Mutations in a minibinder designed against a Mucilaginibacter gamma-glutamylcyclotransferase

Target sequence (possibly a single domain of the enzyme): MRLIRTSAYLCFYNLMETASAYLFVYGTLLLPTNQFGRYLNVHCKPVASAKFKGRLYDIGEYPGALADDSANTYVYGSIYLMDDASTVLQVLDDYEGIGPNDPLPHEYIRTLLNVETESGSVNCWIYFYALPVDQHHQIPGGDYIQYLSNQSA

Starting binder sequence: DSDESERARRAELRRQAVKLYYRIQRAIKMLREGDNSPEETAEIILKIAILAFKLYRILAQLQ

Backbone model:
């Protein structure tokens, strides 16, 4: 991403970071053994189980998801309400390798998507996989936690 | 169970190490194959060094 002027970049970044207080998580951040998953439990409140139309891939020890309105599959996860979206997202961007100190190309891109809950649609931040997936296996159930559970069976 | 908890902790550290390893490899590829200015080259090298220190710390926890 090409940087514009520093002060304009910081102003725009803050506006984007506060566009939604909701975060949708589908991967390793759901695991209690993940220190950043524990960070979420301290700084966020669980809201609901959710899903979006898309494809989930096993990247190699961790997952990556793509949105795909034409897919017959869903990606399943959980919505969290962040206590301070700007701060939480800065921490998670560093973990996901898309912070200012991370070299290009980035493996993930963070953007907003409406995800489905039992109670309706919620506009959430999501970390989507940003590299080619043709070398990776699609997880057919779209549920990473279920997938890990099945591998230990 | 403490054995199950330790296995899960080590599995998570491995996941994080794999992520850092692939980030480093992609950055090295950009360094070798990219059309980088001297300033861009220096920035990529610094970022690789930071990632390498992060990876080293994780690998030390796995020993």

The site on the target is made largely of loops, around Thr33 and Asn34, from Ile59 to Tyr62, and from Gly97 to Glu107, together with the helical residues Asp94, Tyr95 and Glu96. It mixes acidic side chains with tyrosines and prolines. The 63-residue binder meets it mainly through its first helix, with further contacts from its second. All structures and binding effects described here are computed, and none is measured. Each step mutates the template, meaning the best design so far.

Step 1. Binder arginine 23 is mutated to lysine, and the predicted call is that binding is sharply down. In the first helix of the template, Arg23 hydrogen-bonds to the backbone of target Tyr95, rests against Gly97 and forms a salt bridge with Asp102. The variant cannot be placed reliably on the target. Since lysine keeps the charge, the reach and broad hydrogen-bonding surface of arginine's guanidinium group probably matter. The starting design remains the template.

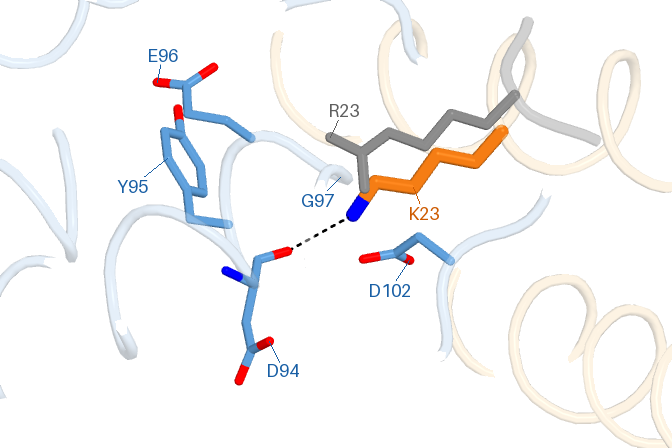
Binder arginine 23 (gray, old) to lysine (orange, new), with target Asp94, Tyr95, Glu96, Gly97 and Asp102 in blue. In every panel, a dashed line is a polar contact in that particular model; a bond that most other predictions lack is treated as absent in the text.

Step 2. As a result of mutating tyrosine 22 to arginine, a large amount of predicted affinity is gained. Tyr22, in the first helix, only grazes target Tyr62, whereas Arg22 hydrogen-bonds to Tyr62 and to the backbone of Gly60. Elsewhere, binder Arg15 picks up target Thr28, and binder Glu12 leaves Thr33. A long, flexible hydrogen-bond donor appears to reach polar groups in this loop that the rigid ring leaves unused. This variant becomes the template.

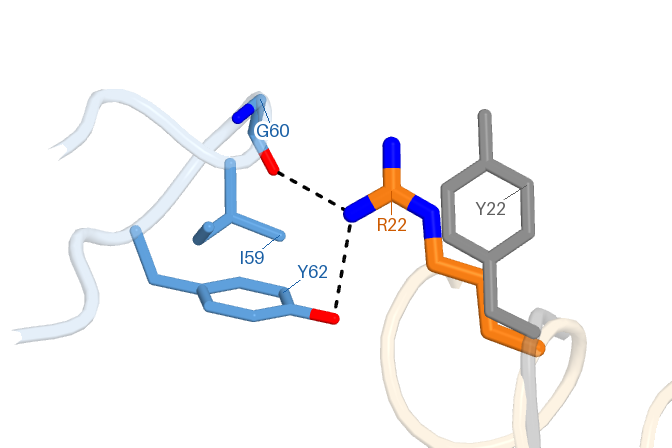
Binder tyrosine 22 to arginine, with target Ile59, Gly60 and Tyr62.

Step 3. With arginine 15 changed to asparagine, computed binding goes down steeply. Arg15, in the first helix, lies against target Thr28 and Glu61 and hydrogen-bonds to the Glu61 backbone. No dependable complex emerges for the variant. Asparagine can also donate hydrogen bonds, but it is neutral and probably too short to span this gap. The template keeps Arg15.

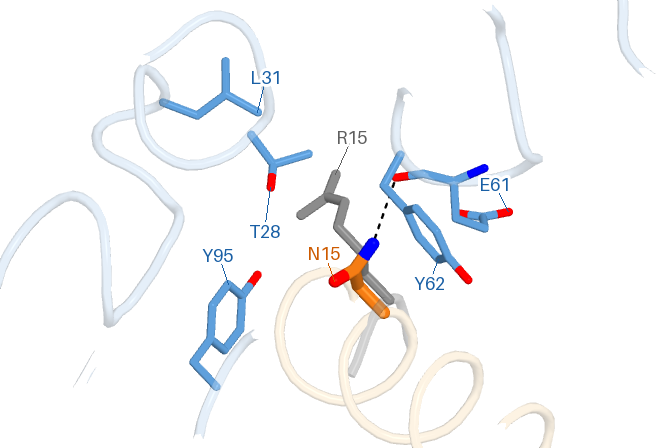
Binder arginine 15 to asparagine, with target Thr28, Leu31, Glu61, Tyr62 and Tyr95.

Step 4. The arginine 26 to lysine variant is predicted to bind the target much worse and is dropped. Arg26, further along the first helix, contacts target Pro105, Glu107 and Leu131 and forms a salt bridge with Glu107. Lys26 retains Pro105 and Leu131 but loses Glu107 entirely. A positive charge alone seems insufficient, perhaps because the shorter side chain cannot deliver it to the carboxylate.

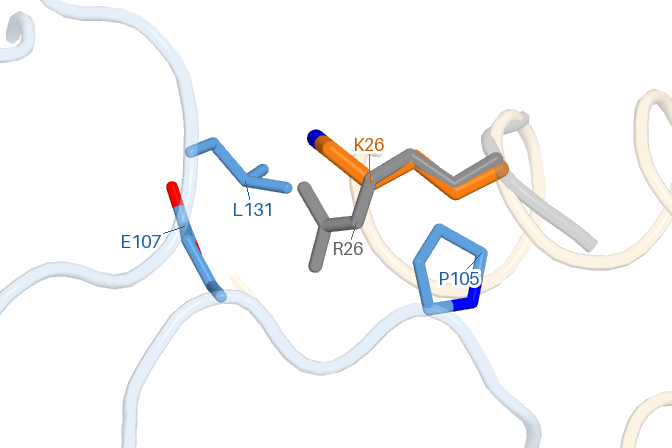
Binder arginine 26 to lysine, with target Pro105, Glu107 and Leu131.

Step 5. After mutation of alanine 27 to arginine, the binder is expected to show a large loss in affinity relative to the template. The methyl group of Ala27, in the first helix, sits against target Pro103. With arginine there, the binding arrangement becomes uncertain. A plausible reading is that the helix passes too close to this loop to admit a bulky side chain. Ala27 is retained.

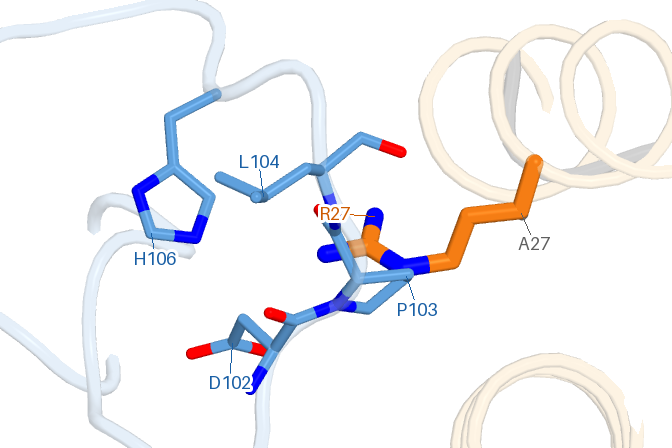
Binder alanine 27 to arginine, laid onto the template's pose, with target Asp102, Pro103, Leu104 and His106.

Step 6. The modelled interaction between the target and the arginine 26 to tryptophan variant suffers badly. Trp26 keeps target Pro105 and Leu131 and adds Pro132, but gives up Glu107 and its salt bridge. Other contacts shift: binder Arg22 trades its backbone hydrogen bond from Gly60 to Ile59 and leans on Ile59, binder Arg14 gains a salt bridge with Glu61, and binder Lys54 loses its own with Asp94. The added nonpolar contact apparently cannot replace the pairing with Glu107, and Arg26 stays.

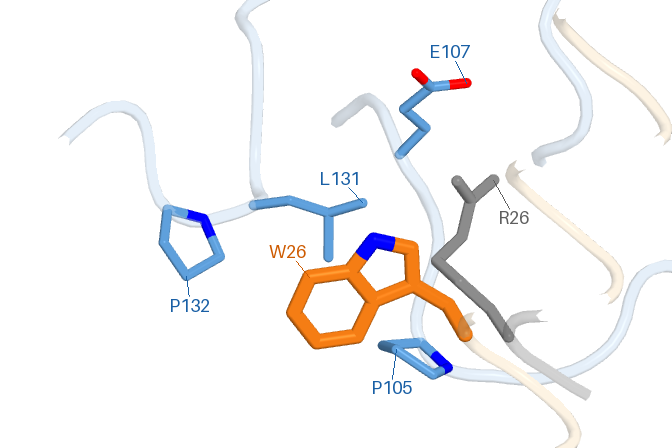
Binder arginine 26 to tryptophan, with target Pro105, Glu107, Leu131 and Pro132.

Step 7. For lysine 19 to isoleucine, the prediction is that binding is far down. Lys19, in the middle of the first helix, lies along target Tyr62, hydrogen-bonds to Tyr95 and forms a salt bridge with Glu96. Ile19 contacts only Tyr62. Isoleucine is shorter and branches close to the backbone, so it may fit poorly between the target's tyrosines, although this step cannot separate shape from charge. The template is unchanged.

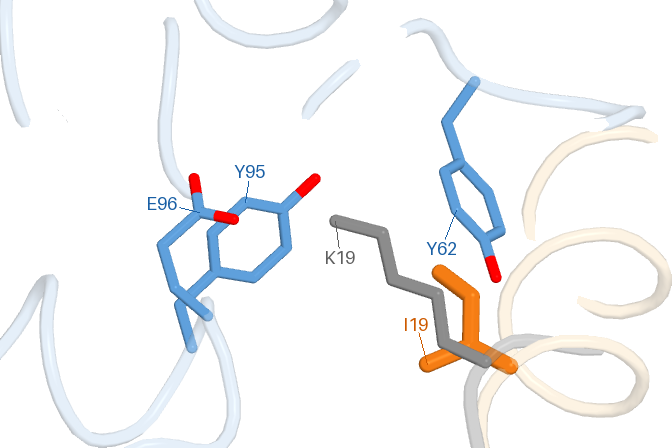
Binder lysine 19 to isoleucine, with target Tyr62, Tyr95 and Glu96.

Step 8. When glutamate 12 becomes leucine, much of the predicted affinity is lost. Glu12, early in the first helix, touches target Asn34 and hydrogen-bonds to it, while Leu12 can only touch it. Further away, binder Arg23 loses its hydrogen bond to the Tyr95 backbone and binder Arg26 loses Glu107, though binder Arg22 gains a hydrogen bond to the Ile59 backbone. A polar anchor here may help to hold the whole helix in position. The mutation is not carried forward.

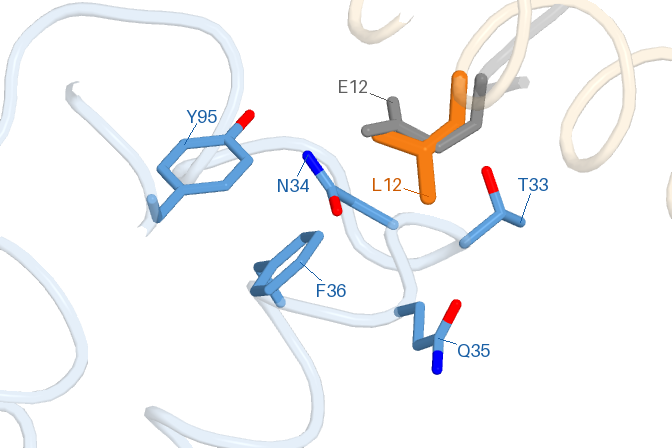
Binder glutamate 12 to leucine, with target Thr33, Asn34, Gln35, Phe36 and Tyr95.

Step 9. On changing glutamate 12 to lysine, computed binding goes down by a wide margin. The variant yields no trustworthy placement to compare with the contact between Glu12 and target Asn34. Lysine reverses the charge and replaces a hydrogen-bond acceptor with a donor, which suggests that polarity alone is not enough here. The template keeps Glu12.

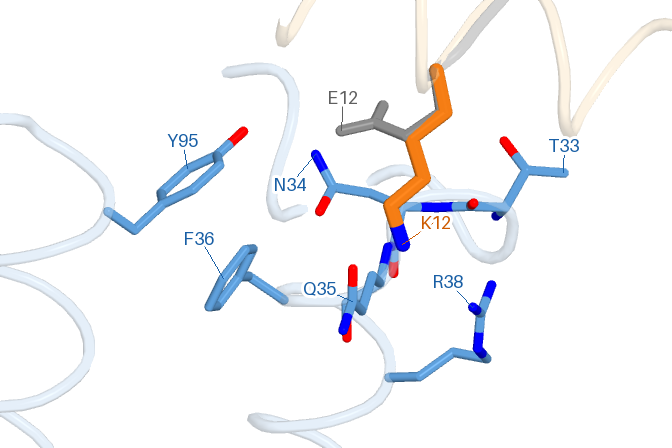
Binder glutamate 12 to lysine, laid onto the template's pose, with target Thr33, Asn34, Gln35, Phe36, Arg38 and Tyr95.

Step 10. The lysine 19 to arginine variant brings no clear gain or loss in predicted binding. Arg19 preserves the contact with target Tyr62 and the salt bridge with Glu96, and it lies against Tyr95 where lysine makes a hydrogen bond. These long, flexible side chains seem to fill the space about equally well. Lys19 remains in the template.

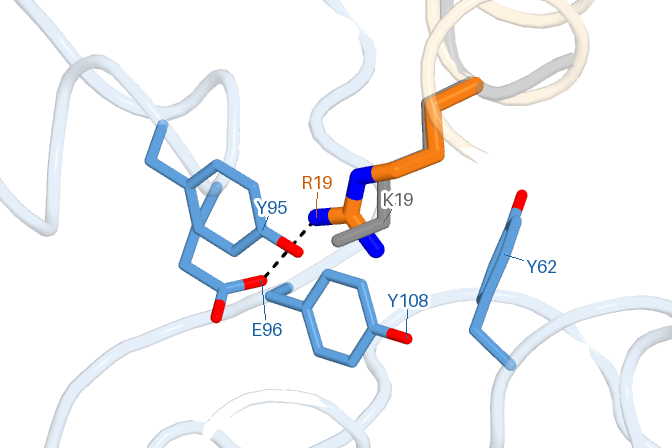
Binder lysine 19 to arginine, with target Tyr62, Tyr95, Glu96 and Tyr108.

Step 11. After mutation of leucine 51 to asparagine, the binder is expected to show a gain in affinity over the template. Leu51, in the second helix, rests on target Pro103. Asn51 instead hydrogen-bonds to Asp102 and to the backbone of Asn101, while binder Arg23 now reaches Pro103. The amide probably suits this polar stretch of loop better than a hydrocarbon does, and the proline remains covered. The new template carries Arg22 and Asn51.

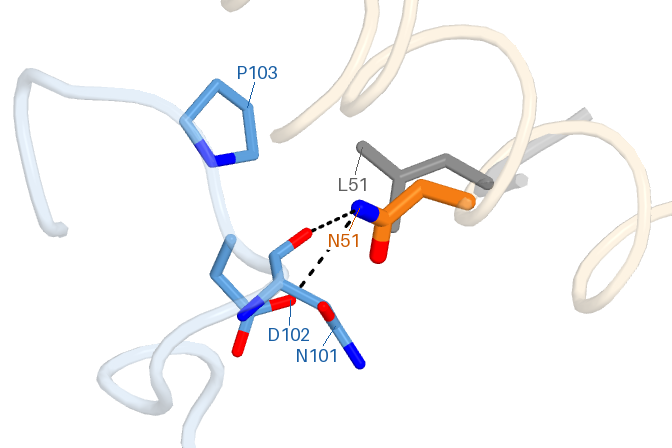
Binder leucine 51 to asparagine, with target Asn101, Asp102 and Pro103.

Step 12. The modelled interaction between the target and the isoleucine 50 to valine variant is essentially unaffected. Ile50, in the second helix, contacts target Asn101, which the smaller valine scarcely reaches. That contact therefore seems to contribute little. The template keeps Ile50.

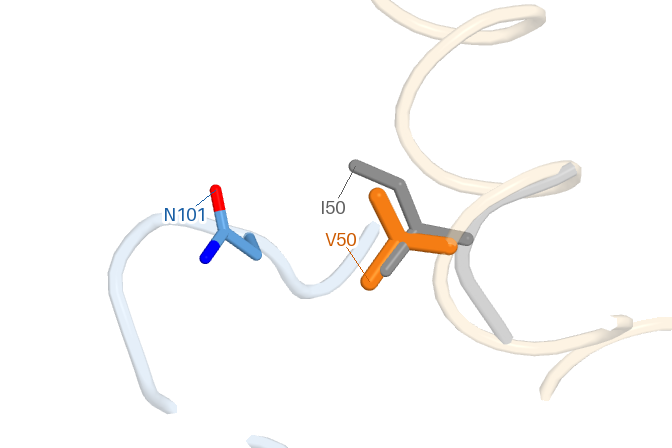
Binder isoleucine 50 to valine, with target Asn101.

Step 13. For methionine 30 to valine, the computed call is that binding is about flat. Both side chains, late in the first helix, merely brush target Leu104 and Pro105, as befits a position on the rim of the interface. Met30 stays.

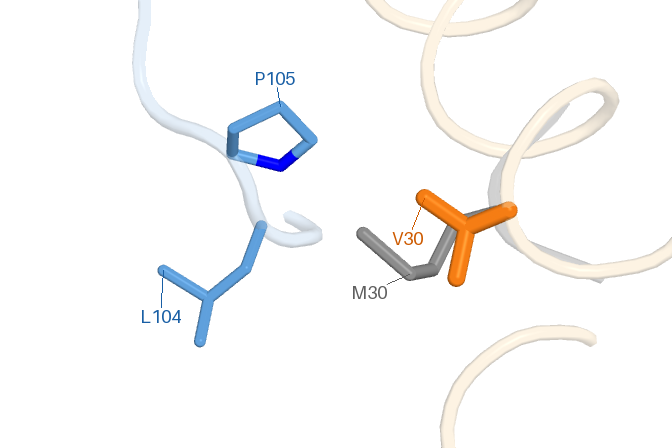
Binder methionine 30 to valine, with target Leu104 and Pro105.

Step 14. As a result of mutating lysine 19 to methionine, predicted affinity is neither appreciably gained nor lost. In the current template, Lys19 contacts target Tyr62 and pairs with Glu96. Met19 gives up the salt bridge but lies against both Tyr62 and Tyr95. Taken with steps 7 and 10, this suggests that length and flexibility matter more here than charge. The template retains Lys19.

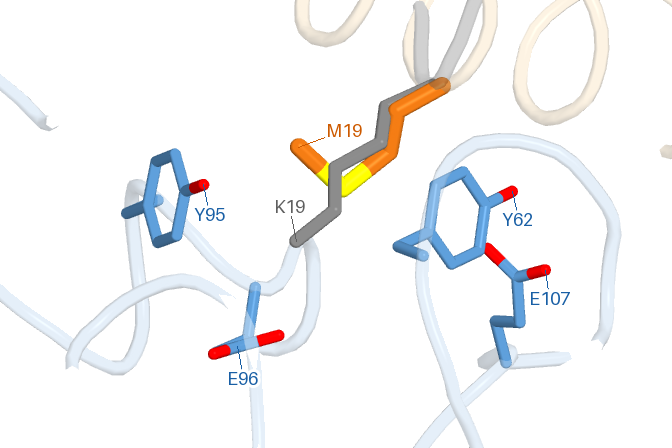
Binder lysine 19 to methionine, with target Tyr62, Tyr95, Glu96 and Glu107.

Step 15. With glutamate 12 changed to aspartate, computed binding goes up. Asp12 still touches target Asn34, but its hydrogen bond moves from Asn34 to the backbone of Gln35. Binder Gln16 also gains a hydrogen bond to Gln35. The shorter side chain keeps the carboxylate that leucine and lysine lack, and may hold it in a better position. Asp12 joins Arg22 and Asn51 in the template.

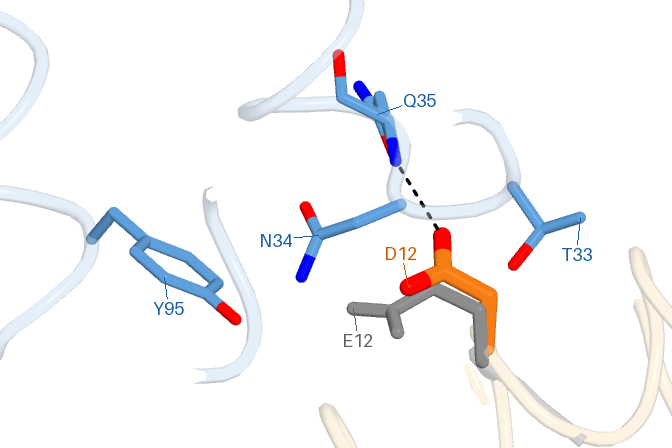
Binder glutamate 12 to aspartate, with target Thr33, Asn34, Gln35 and Tyr95.

Step 16. The arginine 26 to phenylalanine variant is predicted to bind far worse and is set aside. Arg26 contacts target Pro105 and Leu131 while pairing with Glu107, whereas the variant has no well-defined bound position. A phenyl ring cannot form that salt bridge, and its absence with lysine and tryptophan points to the same likely cause.

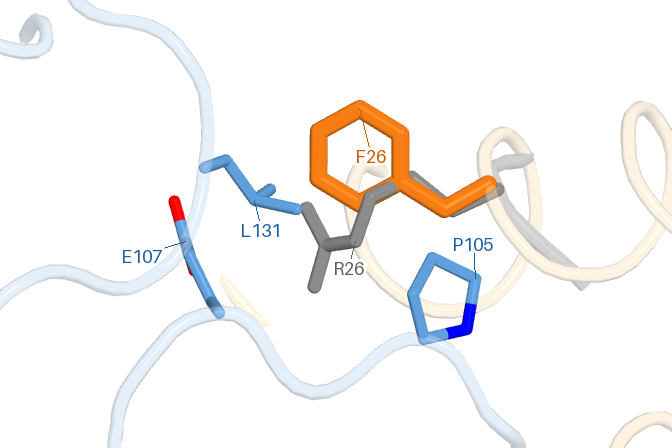
Binder arginine 26 to phenylalanine, with target Pro105, Glu107 and Leu131.

The best design overall is the template from step 15, which carries glutamate 12 to aspartate, tyrosine 22 to arginine and leucine 51 to asparagine. It is predicted to bind far better than the starting design, and its interface is modelled with confidence.

Final binder sequence: DSDESERARRADLRRQAVKLYRRIQRAIKMLREGDNSPEETAEIILKIAINAFKLYRILAQLQ

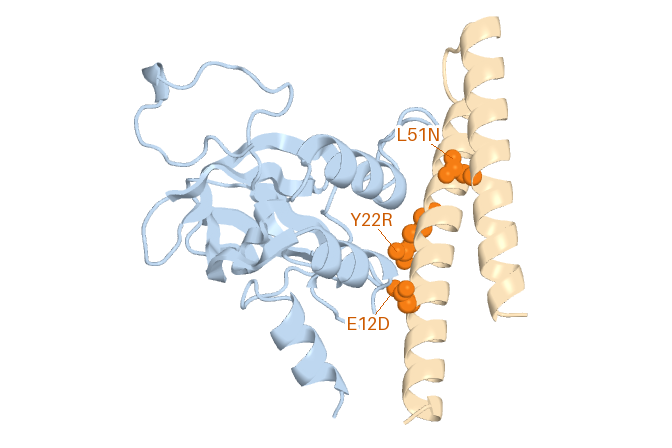
The final complex, with the target in pale blue, the binder in pale orange and the side chains that differ from the start as orange spheres.

Against this target, the predictions favor a row of arginines along the binder's first helix: Arg15 at the backbone of target Glu61, Arg22 at Gly60 and Tyr62, Arg23 at the Tyr95 backbone and Asp102, and Arg26 at Glu107. They also favor short polar side chains facing the target's loops, with Asp12 at Asn34 and Gln35, and Asn51 at Asn101 and Asp102. Binder position 19 appears to need a long, flexible side chain, whether lysine, arginine or methionine, and position 27 a small one against target Pro103. Positions 30 and 50 tolerate valine. Binder Lys47, against the loop from Asn101 to Pro103, and Lys54, paired with Asp94, also contribute contacts, but their requirements are untested.

The predictions disfavor lysine as a stand-in for arginine at binder positions 23 and 26, aromatic rings at 26, asparagine at 15, isoleucine at 19, arginine at 27, and loss of the carboxylate at 12. Overall, they favor polar groups held at the right distance to meet the target's backbone and acidic side chains.